A binding site that mixes exposed hydrocarbon with charge poses two chemical problems at once. Its nonpolar groups reward a partner that covers them, while its charged groups resist losing their water unless they receive something in exchange. The target here, a DUF4251 domain-containing protein from Bacteroidales, presents such a site, with aromatic and aliphatic side chains lying among aspartates and glutamates. The binder is a 66-residue miniprotein that meets it with two helices. All structures and effects described here are computed, so each verdict rests on a predicted interface and none on an experiment.

The target sequence is: MRKQAITAVMLGYFTACLGQGPWKLNLHCQEENINLKLDLYEESISVPGLEDFGPMNGFLGGNIYGVWYVAGFDIKNERSANITIANDLGSEDQKLTLTQTSDSTYMLKFLGHNFVKRVQGKKLVKIPSEMEMRVKPL

The starting binder sequence is: MSEELEERVQKFLRKFLRRYERYNKPDEEKREIAKKIMRKLARKAEKRGVEFSEELEEEIEEFFGQ

Predicted complex (target, then binder):
Amino acid sequence: MRKQAITAVMLGYFTACLGQGPWKLNLHCQEENINLKLDLYEESISVPGLEDFGPMNGFLGGNIYGVWYVAGFDIKNERSANITIANDLGSEDQKLTLTQTSDSTYMLKFLGHNFVKRVQGKKLVKIPSEMEMRVKPL
Amino acid sequence: MSEELEERVQKFLRKFLRRYERYNKPDEEKREIAKKIMRKLARKAEKRGVEFSEELEEEIEEFFGQ
């Protein structure tokens, strides 16, 4: 009876809501000193080192090697989005999920192989594949 | 001014293509993602008024034809 749950295609619904909602965020993971700035409604985020291309949908930054800009996204529902990031040299990309876990927290999970790293001494070391992010003022 | 912006953007895109060839070309999923990223970056550059050299245009066309 309820076996035909149809997952609605999110693009049509979110087009009407551009500019508002839970996907304009400034997120911070204190344990890792990592930031994720997002605006999935419009390209309003200036990405450090990529200013020549104009504003984008966001970037992952902080205690990581390189700058990872938002290259694509798919909002699944009001609490979950899939995001594709790419490094500023274009040599790597990474998919992640971002899930709201409370009014002020999100869980970031890298899907599959995690290419995001930080400098530790003379080496590049992978960052955690999951981290809790806290909402900060915009 | 605009010539400096064009030089920086074209240099970035050539570096992108070079690193893609080195690291991502054999992987079909990575290749398709890289094409989407290049298309996005090229469109953003065009919105900024950047004109690509003939050499870069040929490189980009080859990239999309892979």

On the target, Glu51, Asp52 and Phe53 form a short helical stretch. Strands supply Tyr69, Ala71, Thr84 and Ala86, along with Glu92, Asp93 and Lys95, while loops carry Glu43 and the segment from Asp88 to Ser91. Each round makes one or more swaps in the best design so far, called the reference, which is initially the starting binder.

Round 1 combines I33R+L41W in the binder's second helix, where Ile33 rests against the target's Asp93 and Leu41 against its Phe53. Predicted binding is reduced. The variant cannot be placed on the target with confidence, so its contacts are unknown. Tryptophan may be too bulky beside Phe53, or arginine may be repelled by the target's Lys95, but the two effects cannot be separated.

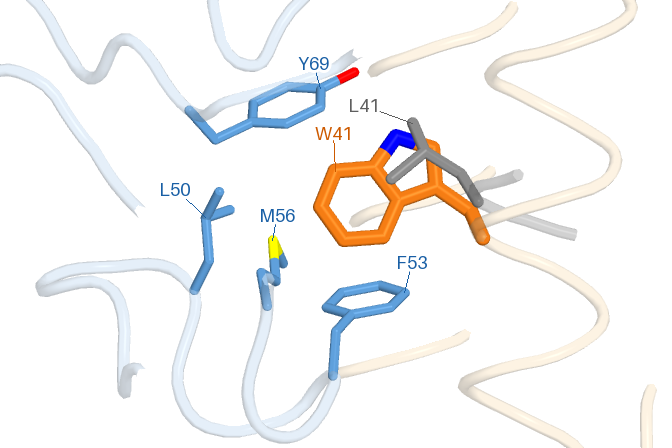
The L41W swap is shown beside the target's Leu50, Phe53, Met56 and Tyr69, with the old side chain in gray, the new one in orange and target residues in blue. Throughout, dashed lines are the polar contacts of just the one model drawn; the text follows the consensus of the predictions, so the two can differ.

Round 2 tests R8L in the first helix, where the binder's Arg8 forms a salt bridge with the target's Asp52. The swap is predicted to diminish binding sharply, and no reliable pose emerges. Leucine suits a helix but offers a carboxylate neither charge nor hydrogen bonds, which suggests that this ion pair helps anchor the binder.

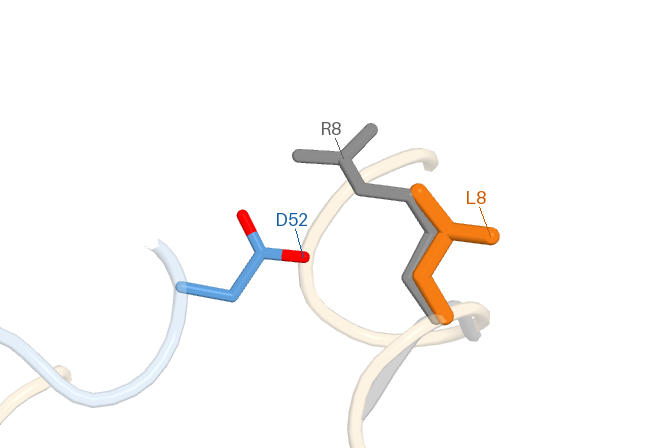
R8L is shown next to the target's Asp52, with the variant laid onto the reference pose.

Round 3 introduces R8P+N24L, replacing the same arginine and the binder's Asn24, which hydrogen-bonds to the backbone of the target's Ser91. The pair is expected to hurt, and the placement is again uncertain. Neither new side chain can make its predecessor's polar contact, and proline may also distort the helix.

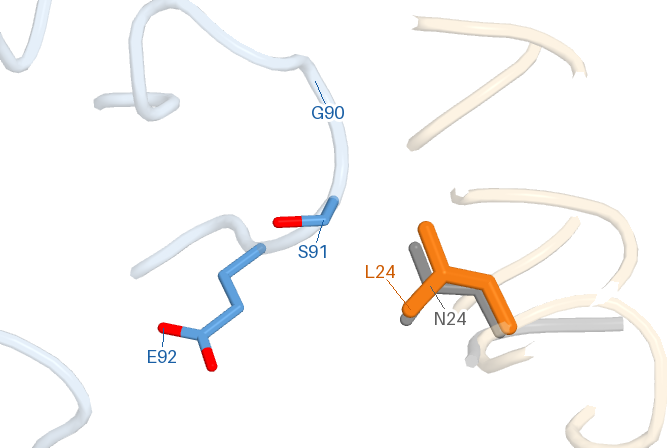
N24L is shown near the target's Gly90, Ser91 and Glu92, with the variant superimposed on the reference pose.

Round 4 makes F12L+K44E. Phe12, in the binder's first helix, lies against the target's Leu50, Phe53 and Asp88. Lys44, in the second, pairs with the target's Glu43, leans on Phe53 and Met56, and hydrogen-bonds to the backbone of Pro55. Predicted binding is greatly reduced, with no dependable model of the complex. A smaller side chain at 12 could leave nonpolar surface uncovered, and the charge reversal could add repulsion.

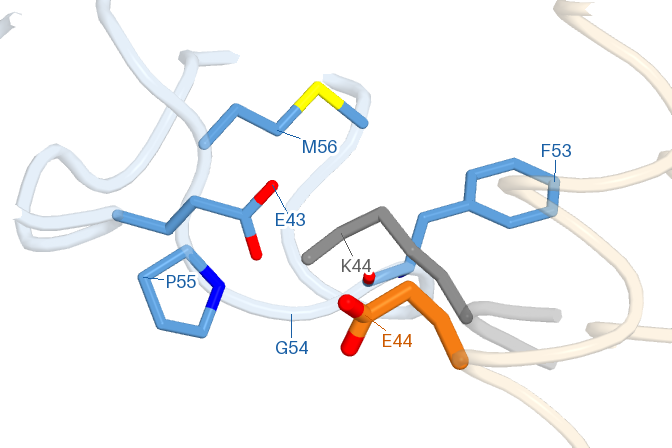
K44E is shown with the target's Glu43 and the stretch from Phe53 to Met56.

Round 5 puts that charge reversal in different company, I37N+K44E. The binder's Ile37, in the second helix, touches the target's Tyr69 and Ala71. Predicted binding is essentially unchanged, and the reference stays. Asn37 hydrogen-bonds to the target's Gly90 backbone and to Asp93. Glu44 sits near the like-charged Glu43 but still covers Phe53 and Met56, while the binder's Lys47 takes up a salt bridge with Glu43. Glutamate at 44 is therefore tolerable in this setting. That casts suspicion on F12L in round 4, although compensation by Asn37 is also possible.

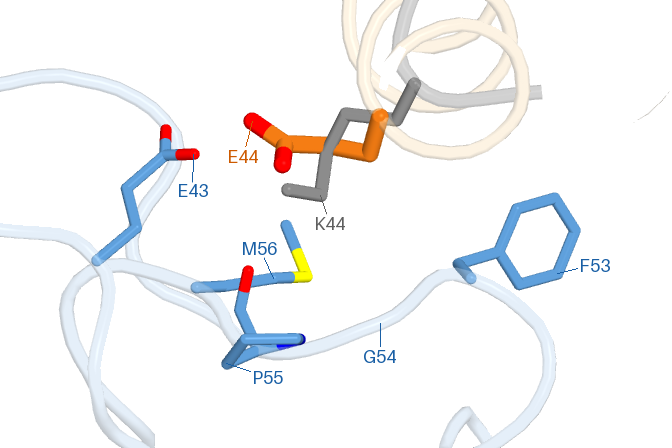
K44E, here in the variant carrying I37N, is drawn with the target's Glu43, Phe53, Gly54, Pro55 and Met56.

Round 6 applies L5Y+I37L. The binder's Leu5, early in the first helix, touches the target's Asp52, and Ile37 again starts against Tyr69 and Ala71. This combination is predicted to diminish binding. The pose shifts, with Tyr5 adding a hydrogen bond to the Asp52 backbone and Leu37 keeping Tyr69 but trading Ala71 for Asp88 and Gly90. The binder's Glu29 also loses its salt bridge to the target's Lys95. The new shapes may seat the helices less well, though the contacts single out neither swap.

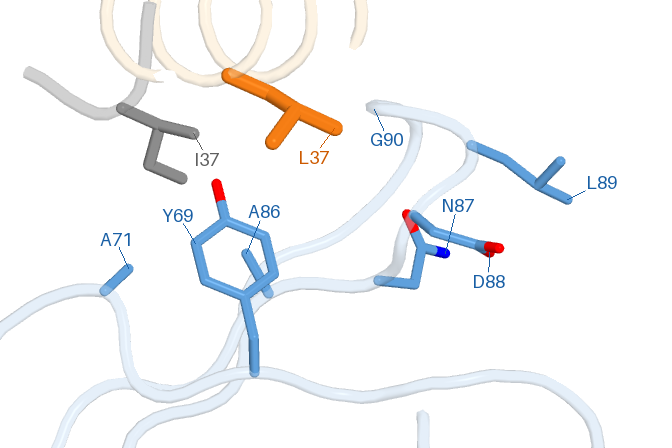
I37L is shown among the target's Tyr69, Ala71 and residues Ala86 to Gly90.

Round 7 brings together Y23N+K44E+R48I. The binder's Tyr23 only grazes the target's Ser91, and Lys44 has the contacts already described. Arg48, in the second helix, lies on the target's Phe53 and hydrogen-bonds to the backbone of Glu51 and Asp52. Predicted binding falls steeply, and the model settles on no convincing arrangement. Since K44E can be tolerated, the loss of Arg48 is a plausible cause, but three simultaneous swaps cannot establish it.

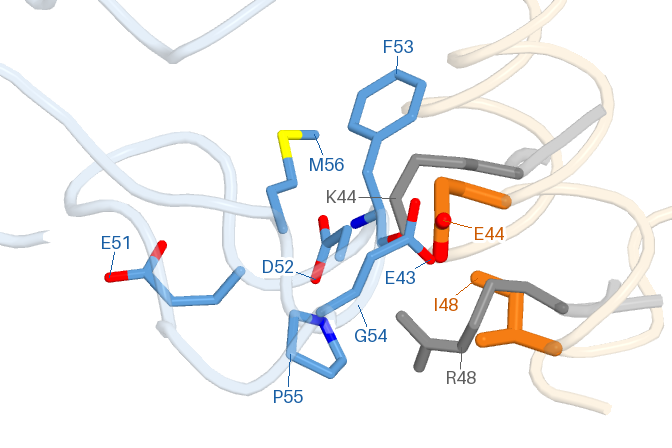
K44E and R48I are shown with the target's Glu43 and residues Glu51 to Met56.

Round 8 changes that arginine alone with R48D, replacing its contacts to the target's Glu51, Asp52 and Phe53. The swap is expected to hurt severely, and it yields no trustworthy pose. Arginine can lay its long chain across an aromatic ring while donating hydrogen bonds to backbone carbonyls. Aspartate does neither and brings negative charge to an acidic patch, which probably accounts for the loss.

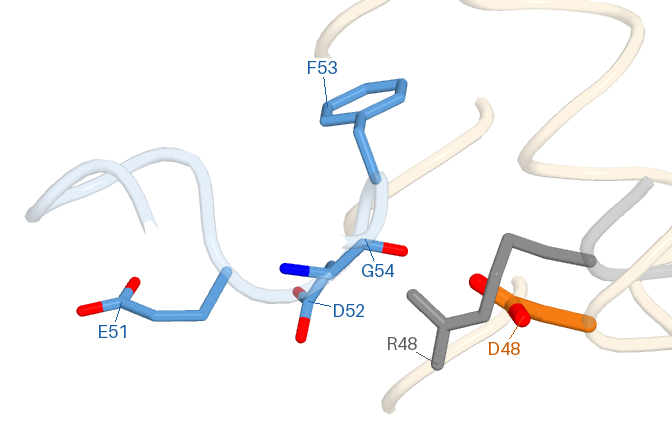
R48D is shown beside the target's Glu51, Asp52, Phe53 and Gly54.

Round 9 tests R19D+K44A. Arg19, in the binder's first helix, rests on the target's Leu89 and Ser91, while Lys44 reaches Glu43, Phe53, Pro55 and Met56. Predicted binding is improved, and this variant becomes the reference. Asp19 merely brushes Leu89, Ala44 keeps only the Phe53 contact, and the binder's Ile37 now reaches the target's Ala86. The lost contacts do not explain the gain. Shorter side chains may let the helices settle more comfortably, but neither swap can be credited alone.

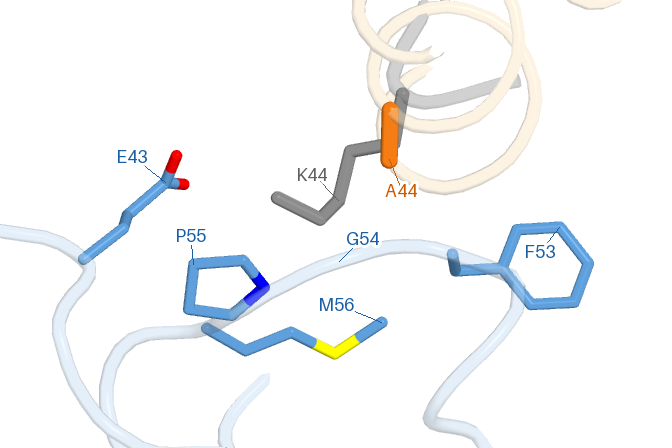
K44A is shown with the target's Glu43, Phe53, Gly54, Pro55 and Met56.

Round 10 makes I33D, at the isoleucine that lies against the target's Asp93. It is predicted to boost binding and is carried forward. Asp33 remains close to Asp93, despite their like charges, and forms a salt bridge with the target's Lys95. That pairing apparently outweighs the repulsion. The result is consistent with the reduction seen with arginine here in round 1, and it shows why the nearest neighbor alone is a poor guide to choosing a charge.

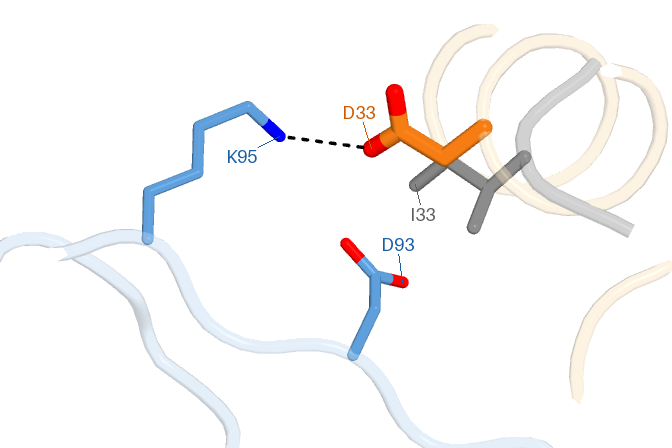
I33D is shown with the target's Asp93 and Lys95.

Round 11 combines L5R+K47A. The binder's Leu5 touches the target's Asp52, and Lys47, in the second helix, now pairs with the target's Glu43. The swaps are expected to help, and both enter the reference. Arg5 lies against Asp52 without a salt bridge, and Ala47 has no lasting contact. The binder's Asp19 gains hydrogen bonds to the target's Ser91, while Arg48 loses its backbone hydrogen bonds in this model. Positive charge near Asp52 or alanine's preference for helices could contribute, but the contacts give no clear answer.

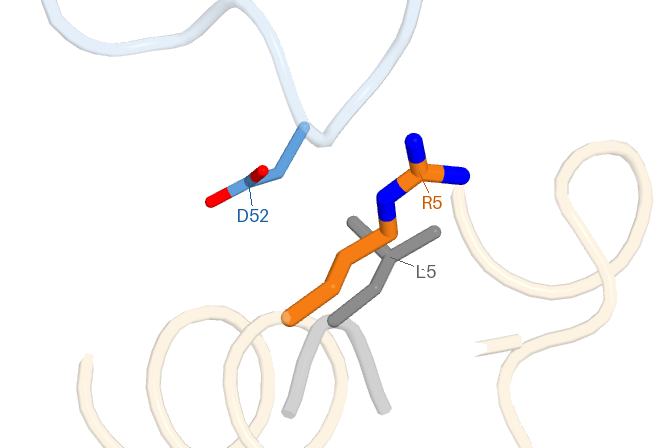
L5R is shown beside the target's Asp52.

Round 12 introduces K15N+N24F+K36M. In the binder's first helix, Lys15 touches the target's Leu89 and hydrogen-bonds to the Asp88 backbone, and Asn24 hydrogen-bonds to Ser91. Lys36, in the second helix, has no consistent partner. Predicted binding is improved, and the reference takes all three swaps. Asn15 drops out of the interface, Phe24 lies across the target's Ser91 and Glu92, and Met36 covers its Ala71 and Thr84. Added nonpolar coverage is a likely reason, although no swap is isolated.

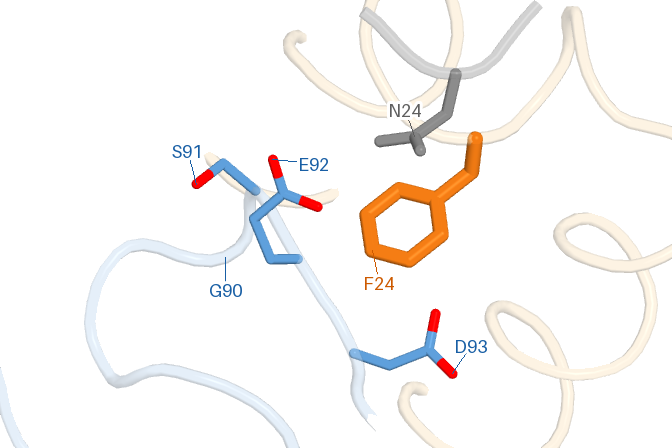
N24F is shown with the target's Gly90, Ser91, Glu92 and Asp93.

Round 13 tries V9I in the first helix, where the binder's Val9 touches the target's Asp52 and Phe53. Predicted binding is about the same, so valine stays. Ile9 meets the same partners, while the binder's Ala45 loses contact with Phe53. The extra carbon seems to fit without offering a net advantage.

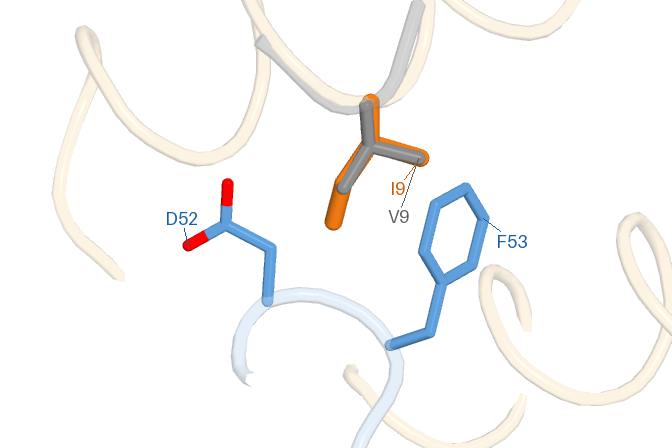
V9I is shown next to the target's Asp52 and Phe53.

Round 14 makes R8K+F12R+K30R. The binder's Arg8 pairs with the target's Asp52, and Phe12 covers Leu50, Phe53 and Asp88. Lys30, in the second helix, binds the target's Asp93 through both side chain and backbone. Together the swaps are predicted to diminish binding greatly. Lys8 scarcely reaches Asp52. Arg12 gains a salt bridge to Asp88 and a hydrogen bond to the target's Gly49 backbone but leaves Leu50, and Arg30 retains the Asp93 salt bridge. The losses at 8 and 12 are the likelier causes, suggesting that preserving a charge need not preserve its contact.

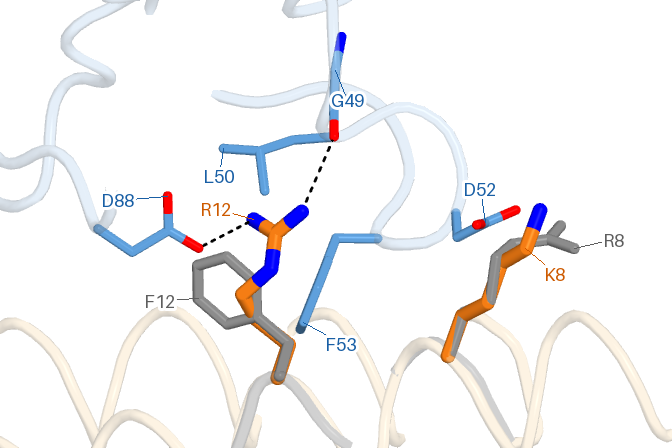
F12R and R8K are shown with the target's Gly49, Leu50, Asp52, Phe53 and Asp88.

Round 15 tests K40L in the second helix. The binder's Lys40 pairs with the target's Glu43, hydrogen-bonds to Asn57 and touches Ala71. Predicted binding is effectively unchanged, and the swap is not kept. Leu40 rests on the target's Tyr69 and Ala71, while the binder's Arg43 takes over the salt bridge with the target's Glu43. New packing and a substitute ion pair probably offset what is lost.

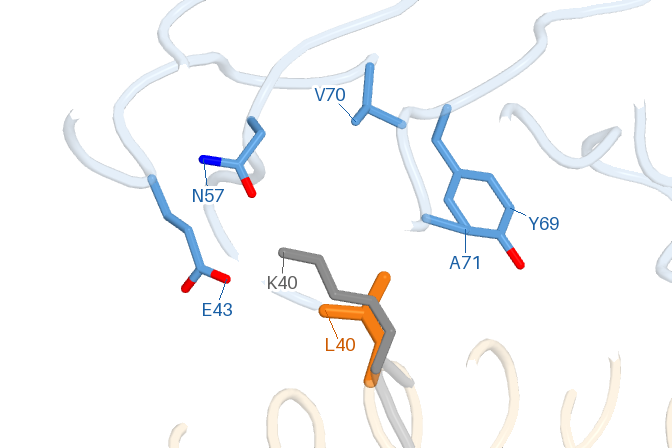
K40L is shown with the target's Glu43, Asn57, Tyr69, Val70 and Ala71.

Round 16 applies K25E+A44K. Lys25, in a binder loop, has no stable contact with the target, and Ala44 touches the target's Phe53. Predicted binding is strongly reduced. Glu25 likewise stays off the interface, while Lys44 recovers its original contacts with Glu43, Pro55 and Met56. Elsewhere, the binder's Tyr23 leaves the target's Ser91, and Lys30 and Asp33 lose some of their hold on Asp93. The longer side chain may unsettle the fit, in keeping with round 9, but added negative charge at 25 could also disfavor this acidic target.

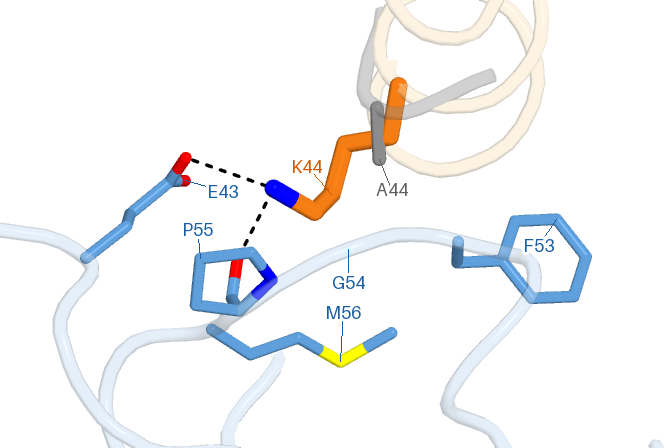
A44K is shown with the target's Glu43 and residues Phe53 to Met56.

The best design overall is the reference established in round 12, carrying L5R+K15N+R19D+N24F+I33D+K36M+K44A+K47A. Its interface is modelled with confidence, and its predicted binding is greatly improved over the start.

Its sequence is: MSEEREERVQKFLRNFLRDYERYFKPDEEKREDAKMIMRKLARAAEARGVEFSEELEEEIEEFFGQ

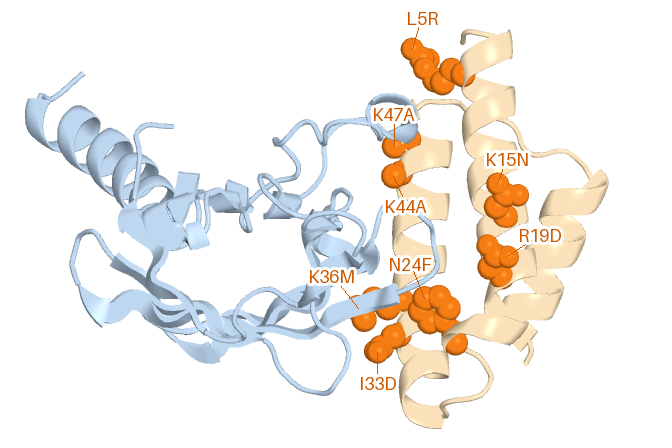
The whole final complex is shown with the target in pale blue, the binder in pale orange and side chains that differ from the start as orange spheres.

The predictions favor a binder that surrounds the target's Phe53 with nonpolar side chains, here Val9, Phe12, Leu13, Leu41, Ala44 and Ala45, and flanks that cluster with arginines. The binder's Arg8, paired with the target's Asp52, and Arg48, lying over Phe53, have the clearest support, since a single swap at either brings a large predicted loss. Across the site, the models favor aspartate at binder position 33 for the target's Lys95, alongside a basic residue at 30 for Asp93. With less certainty, because they arrive in combinations, they favor methionine at 36 over the target's Ala71 and Thr84, phenylalanine at 24 over Ser91 and Glu92, arginine at 5 and a small residue at 44. Position 9 accepts valine or isoleucine, and position 40 lysine or leucine. The predictions argue against removing either flanking arginine, probably against giving up the aromatic ring at 12, and against assuming that another salt bridge will repay a poorer fit.